A binder for this site must cover the nonpolar side chains of several helices while also accommodating the polar groups of an adjoining loop, since burying those without a partner is costly. The target is the cyclin-dependent kinase 5 activator 2-like protein from Homosclerophorida, possibly a single domain of it, and the binder is a 65-residue minibinder.

Target sequence: MGATVSLSTTSRSDALSKKNLPASAKKLKRGLAIVSDPLGSIKRWSAKMKQRKAARLQQQQQQQSQRVHTLSSNELMQRFSKSICRQCDSRMKVVPNDIERWIRSVDETLIMQGWQDHEYVSESSLVFMYMMAKATCTESQVSSLQDLKMTVLICLFLGFSYTGNEISYPLKPFLCTADKKLFWDRCMQITLNMSSQMLRLNSDSDYYHTIRQELYSQ

Starting binder: QLRFAEADTSTPRFRRNVQRGYKVALHILREKYGDAKRDKADAMERAIDALDFGRAEELAHEILA

This is the structural model for those sequences.
């Protein structure tokens, strides 16, 4: 098992490729330009009206589908937190709001300290957190509330590190004890055990959607 | 254009994700071991920057040993 981790912003070779490649000229908007082709005749006018009607219907169906299959980040946080509570020994007496409060406290602190411009908590970050916590916040690996909090905050730290603005986030907001050594030991263990899944989640959209669907069903 | 787009889409994104991963691992290792493993951590950083991920993984293993 390697210490393979995923990087979202350190694509120096990709930046060089982007510099040598017309990334902005990859012209996904060329499809839009094609859609905006001028109407040149009376028959094109009729076809344009048909196309507009089909586009409006598709947009309506997309919006309705999005409402059925899309939850807000607040709703997803609740499902994430409930799933962790279901995995834990009931003797810990943790409730979903405890887990949410731990996560939002860190997110807010990092914004106040200038490490983020916006909330990190979103659908994609909660999907990442869910993949990690499902595997790590288990009765066999977590024996106390302190262990649970540390493990949840390690998952959040790795989420920030993989997908946030920085790689080298400060530790202090994530610490729930003075034991920095335990945090880093456990953080490294989790990274070694899950680096391939972390990579896959960022690289494989089918895998991302599988985990997303699992979270949505919580 | 087809070959170019396919190579750019799959290869650079995959490499970026791998490189980001090793940089996060390196950060954790530097915090865990401090100056005790500095030479190997510096070598690991150079390997990551050179996209030599096999070497980066070997060095991470040596730091953990």
């Amino acid at each position: 098992m390697g210490a393979t981790v995923s990087l979202s912003t350190t694509s120096r070779s990709d930046a060089l490729s982007k510099k040598n490649l017309p990334a902005s000229a990859k012209k996904l908007k060329r499809g839009l330009a094609i859609v905006s082709d001028p109407l040149g005749s009376i028959k094109r006018w009729s076809a344009k009206m048909k196309q507009r009607k089909a586009a409006r219907l598709q947009q309506q169906q997309q919006q309705q589908s999005q409402r059925v299959h899309t939850l807000s980040s607040n709703e997803l946080m609740q499902r994430f937190s409930k799933s962790i509570c279901r995995q834990c020994d009931s003797r810990m007496k943790v409730v979903p709001n405890d887990i949410e409060r731990w996560i939002r406290s860190v997110d807010e602190t990092l914004i106040m300290q200038g490490w983020q411009d916006h909330e990190y908590v979103s659908e994609s970050s909660l999907v990442f957190m869910y993949m990690m916590a499902k595997a790590t916040c288990t009765e066999s690996q977590v024996s106390s509330l302190q262990d649970l909090k540390m493990t949840v905050l390690i998952c959040l730290f790795l989420g920030f590190s993989y997908t946030g603005n920085e790689i080298s986030y400060p530790l202090k907001p994530f610490l729930c004890t003075a034991d920095k050594k335990l945090f880093w030991d456990r953080c490294m263990q989790i990274t070694l055990n899950m680096s391939s899944q972390m990579l896959r989640l960022n690289s494989d959209s089918d895998y991302y959607h599988t985990i997303r669907q699992e979270l949505y069903s919580q | 254009q087809l070959r170019f787009a396919e190579a750019d889409t799959s290869t650079p994104r995959f490499r970026r994700n791998v490189q980001r991963g090793y940089k996060v691992a390196l950060h954790i290792l530097r915090e865990k071991y401090g100056d005790a493993k500095r030479d190997k951590a510096d070598a690991m950083e150079r390997a990551i920057d050179a996209l030599d991920f096999g070497r980066a993984e070997e060095l991470a293993h040596e730091i953990l040993a």

All structures and outcomes here are computed predictions, and none has been tested experimentally. Each step mutates the reference, meaning the best design so far. Target residues are labelled as such, and all others belong to the binder.

Step 1 is R20→T + A60→I. R20, on helix 1, hydrogen-bonds to the backbone of target S161, Y162, G164 and E166 and lies against target Y162 and I167, while A60, on helix 3, has no stable contact. The predicted effect is strongly negative, and the binder can no longer be placed reliably. Threonine is probably too short to replace arginine's network, though A60→I may contribute.

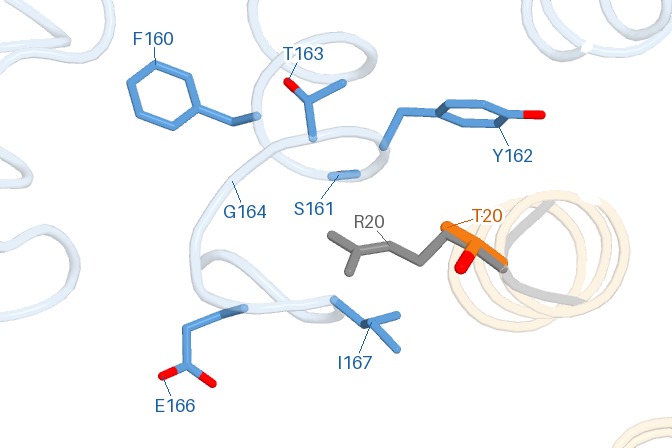
R20→T beside target S161, Y162, G164 and E166, with the old side chain gray, the new one orange and target residues blue. The close-ups each come from a single predicted structure, whose polar contacts are dashed; the text follows the consensus of the predictions, so the two can differ.

Step 2 combines D8→A + V24→I + L64→F. Loop residue D8 has no regular partner, V24 on helix 1 rests on target S161 and Y162, and L64 on helix 3 meets target L192. The result is a large predicted loss. I24 keeps valine's partners and F64 adds target M188, while the binder shifts and its N-terminus gains contacts. The extra bulk may displace it from a better fit.

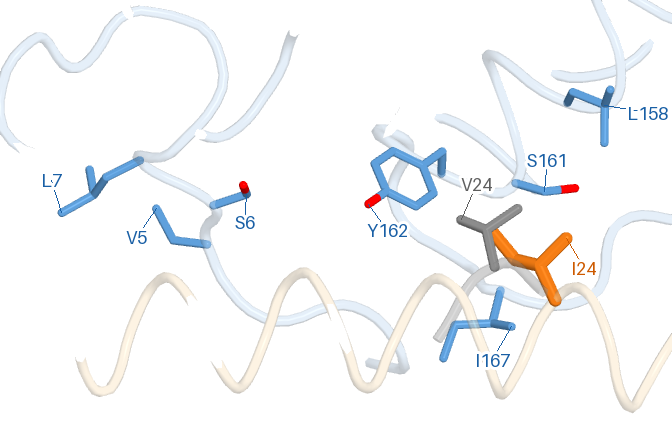
V24→I among target L158, S161, Y162 and I167.

In step 3, R13→F + F14→L + V24→A, all the mutations lie on helix 1. R13 has no lasting contact, F14 covers target L199 and S203, and V24 meets target S161 and Y162. This variant is far inferior by the score. L14 retains only target S203, A24 only target Y162, and N17 loses its original hydrogen bonds as the binder moves. The smaller side chains plausibly leave the helix undersupported.

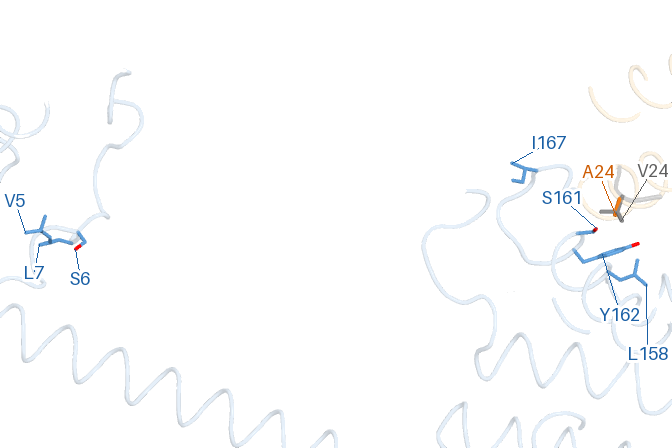
V24→A with target L158, S161, Y162 and I167.

Step 4, R15→L + R20→Y, changes a helix 1 arginine with no steady partner and the one that bonds to the backbone around the target loop. The variant is expected to be a much weaker binder, and no dependable pose emerges. Tyrosine is large, but its hydroxyl presumably cannot stand in for the spread of donors on a guanidinium group.

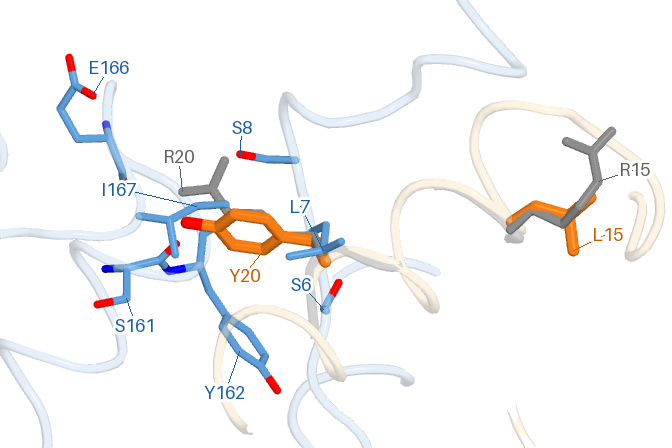
R15→L + R20→Y overlaid on the reference pose, near target S161, Y162, E166 and I167.

Step 5 brings V18→I + G21→I + L64→F. On helix 1, V18 touches target L199 and G21 grazes target Y162, while L64 sits on target L192. The predicted effect is negative. I21 reaches target Y162, S195 and L199, and F64 spreads over more surface, but the binder moves and N17 loses its bonds to target N202 and S203. The added packing seems to come at the expense of polar contacts.

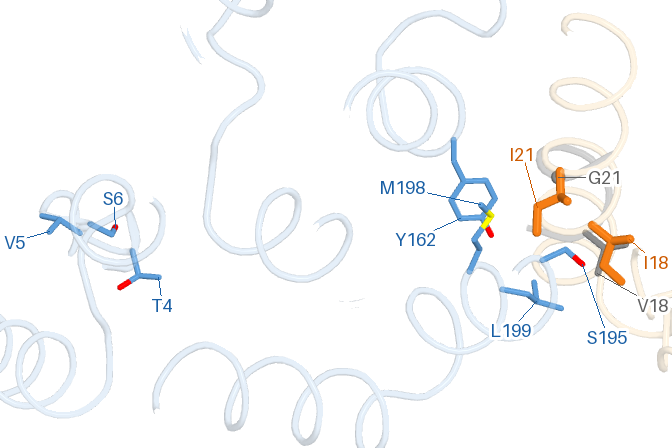
V18→I + G21→I beside target Y162, S195, M198 and L199.

Step 6 is R3→G + E31→Q. R3, in the N-terminal loop, has no settled contact, and E31 on helix 1 leans on target W184. There is a predicted gain, and this design becomes the reference. Q31 stays on target W184, the G3 backbone bonds to target S195, and F4 settles on target Y162 and S195, although F14 leaves target L199. A more flexible loop or a neutral neighbor for the tryptophan could each be responsible.

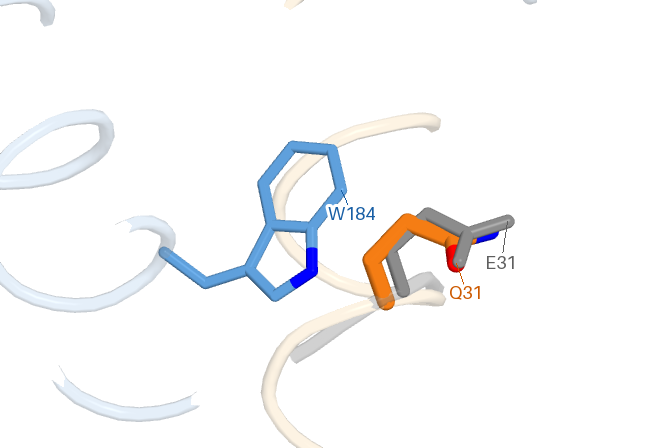
E31→Q next to target W184.

Step 7 makes H27→R + K32→S on helix 1. H27 contacts target S168, while K32 forms a salt bridge with target D185 and lies on target M188. The score is essentially unchanged, so the reference stays. R27 adds target F157 and a bond to the backbone of target Y169, and S32 bonds to the backbone of target W184. These may offset the lost salt bridge.

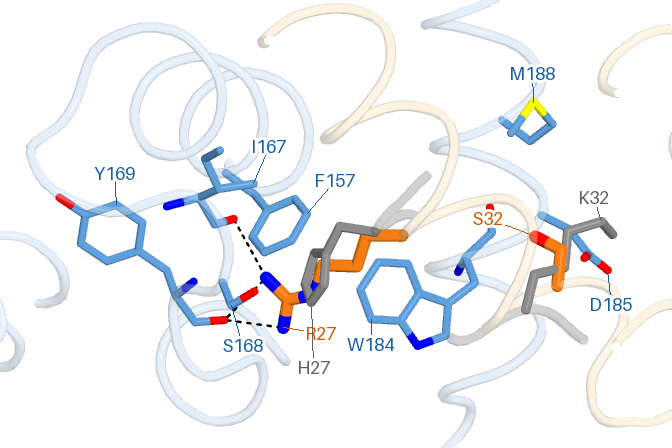
H27→R + K32→S with target F157, S168, Y169, W184 and D185.

Step 8, V18→F + R20→M, replaces the valine on target L199 and the arginine at the target loop. A large predicted loss follows, with no trustworthy placement of the binder. Methionine is long and flexible but its side chain donates no hydrogen bonds, which is a likely cause, although F18 might also crowd the interface.

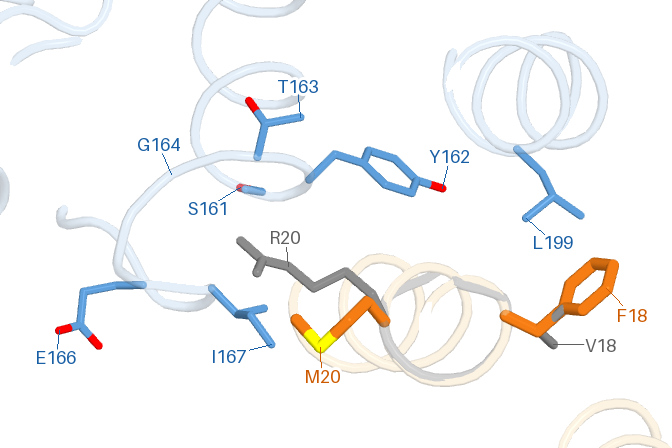
V18→F + R20→M overlaid on the reference pose, with target Y162, G164, E166 and L199.

Step 9 is D8→F + R13→Y. In this reference D8 brushes target M1, and R13 bonds to the backbone of target V5 and N202. By the score, the variant is far inferior. Y13 keeps the bond to target N202, but F8 finds no steady partner and G3 loses its bond to target S195. Disturbance of the N-terminal loop is one possible explanation.

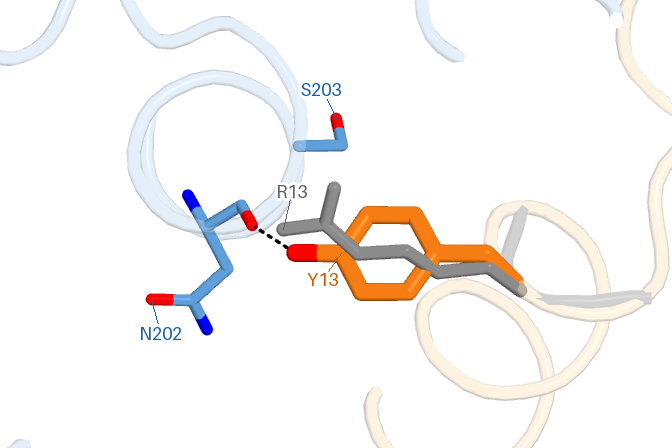
R13→Y near target N202 and S203, with the reference binder overlaid on the new pose.

Step 10 introduces A7→G + L29→M + D49→N. Loop residue A7 skims target L199, L29 on helix 1 contacts target M188, and D49 on helix 2 has no consistent target contact. The predicted effect is positive, and all three mutations are carried forward. M29 remains on target M188, neither G7 nor N49 engages the target, and a shift returns F14 to target L199. The contacts do not reveal which mutation matters.

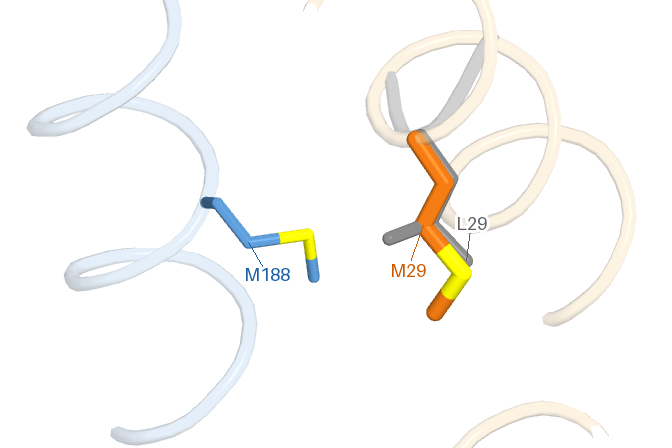
L29→M beside target M188.

In step 11 the mutations are F4→E + V18→T + I28→E. Loop residue F4 lies on target S195 and L199, V18 on target L199, and I28 on helix 1 nestles against target W184, C187 and M188. Much weaker binding is predicted, and the pose becomes uncertain. Placing carboxylates against largely nonpolar surface probably carries a heavy desolvation cost, though no single mutation can be blamed.

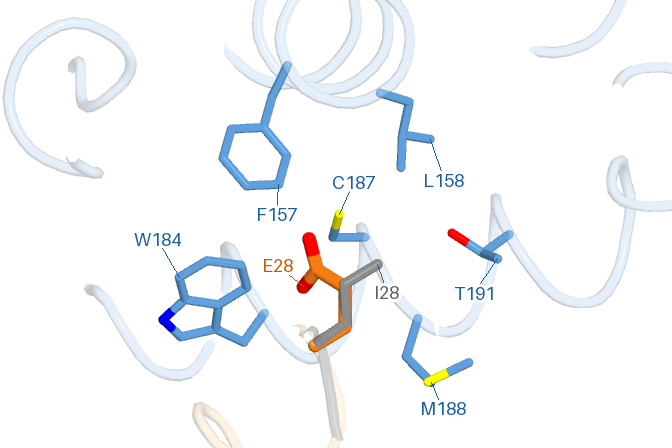
I28→E overlaid on the reference pose, among target F157, W184, C187 and M188.

Step 12 is R20→W + G21→V + A25→W, all on helix 1. R20 bonds to the backbone around the target loop, while G21 and A25 only just reach target Y162 and M188, respectively. The predicted loss is large, and no reliable complex results. Arginine's network is presumably gone, and the bulkier residues may also hold the helix away.

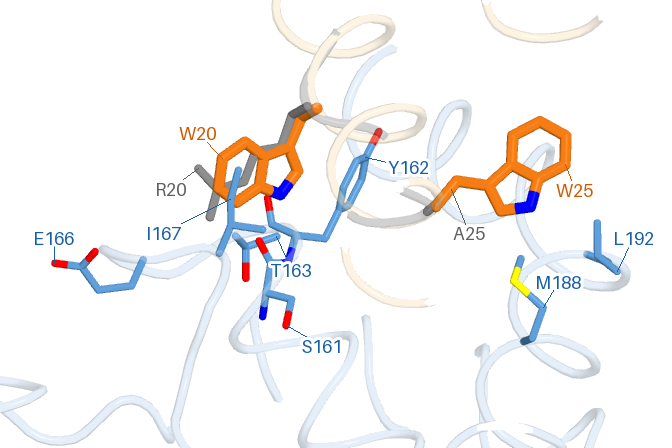
R20→W + A25→W overlaid on the reference pose, with target Y162, I167, M188 and L192.

Step 13 combines E6→F + G21→N + I28→L. Loop residue E6 lightly touches target L199, G21 grazes target Y162, and I28 sits on target W184, C187 and M188. The predicted effect is strongly negative. N21 now presses on target Y162, L28 adds target T191, and the binder shifts. These contacts do not explain the loss, though crowding at position 21 would also fit steps 5 and 12.

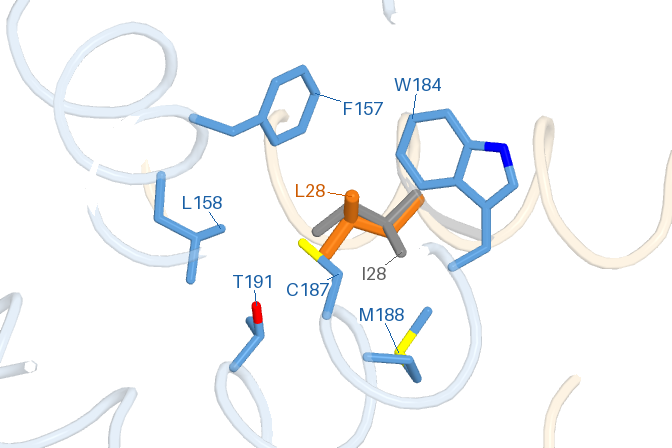
I28→L among target W184, C187, M188 and T191.

Step 14 makes F14→G + N17→L + K23→Y on helix 1. F14 covers target L199 and S203, N17 hydrogen-bonds to target Y162, N202 and S203, and K23 lies along target I167. The variant is superior by the score and becomes the reference. L17 keeps the backbone bond to target Y162 and rests against target N202 and S203, while Y23 stays on target I167. G14 makes no stable contact and V18 leaves target L199, but F4 gains target M198 and E6 bonds to target S196. Removing the ring at position 14 may give the loop room to settle.

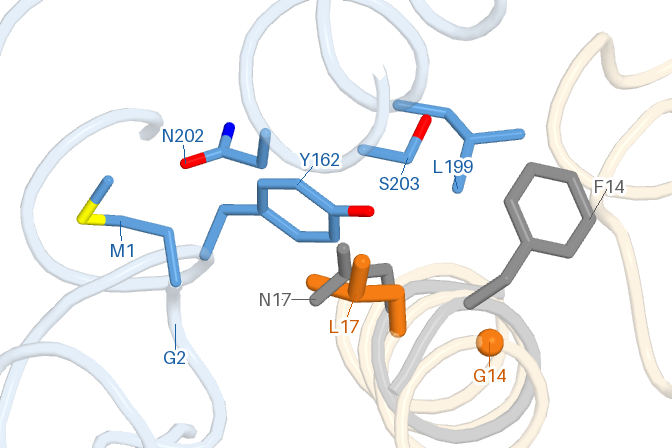
F14→G + N17→L with target Y162, L199, N202 and S203.

Step 15 is V24→L + L64→T. V24 contacts target S161 and Y162, and L64 now spans target M188 and L192. The predicted effect is about neutral, and the reference is kept. L24 adds target L158 and I28 reaches target T191, whereas T64 hardly engages and H27 leaves target S168. Gains and losses may simply cancel.

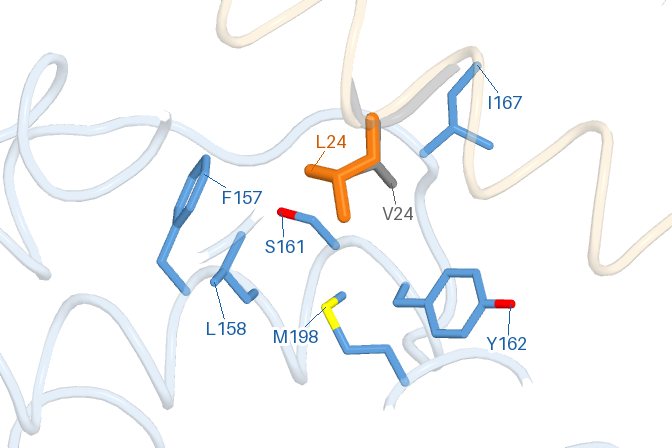
V24→L beside target L158, S161 and Y162.

Step 16 brings G3→R + Y23→L + M29→L. The G3 backbone bonds to target S195, Y23 lies on target I167, and M29 on target M188. This variant is expected to be a weaker binder. Each new residue keeps its predecessor's partner, so the bond at position 3 does not require glycine. Only L64's contact with target M188 disappears, leaving the loss largely unexplained.

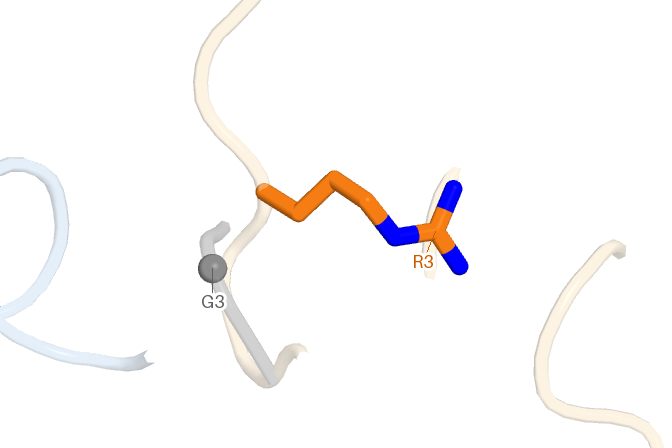
G3→R with the reference binder overlaid on the new pose and no target residue near enough to draw.

The best design is the one from step 14, carrying R3→G + A7→G + F14→G + N17→L + K23→Y + L29→M + E31→Q + D49→N. It is far superior to the start by the score, and its interface is predicted with confidence.

Final binder: QLGFAEGDTSTPRGRRLVQRGYYVALHIMRQKYGDAKRDKADAMERAINALDFGRAEELAHEILA

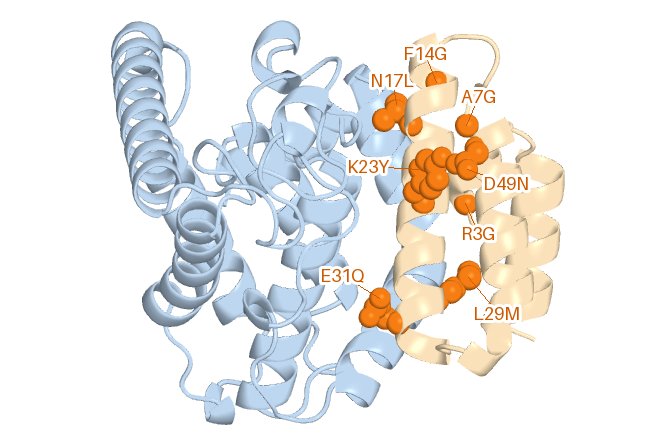
The whole final complex, with the target pale blue, the binder pale orange and side chains that differ from the start as orange spheres.

The predictions favor an interface carried by helix 1, with arginine at position 20 donating hydrogen bonds to the backbone in and beside the target loop. Every variant lacking it loses a reliable pose, although each carries other mutations too. Around it, the favored pattern is leucine at 17, tyrosine at 23 on target I167, a medium aliphatic residue at 24 on target Y162, and isoleucine at 28 with methionine at 29 on the patch around target M188. Q31 lies on target W184 and K32 pairs with target D185, though that salt bridge appears replaceable.

Support comes from L64 and from an N-terminal loop that lays F4 on target Y162 and M198 and hydrogen-bonds to target S195 and S196, with glycines at 3, 7 and 14 possibly helping it fit. The predictions disfavor combinations that put negative charge at 4 and 28, enlarge G21, or place aromatic rings at 8, 13 or 64, even when the variant touches more of the target.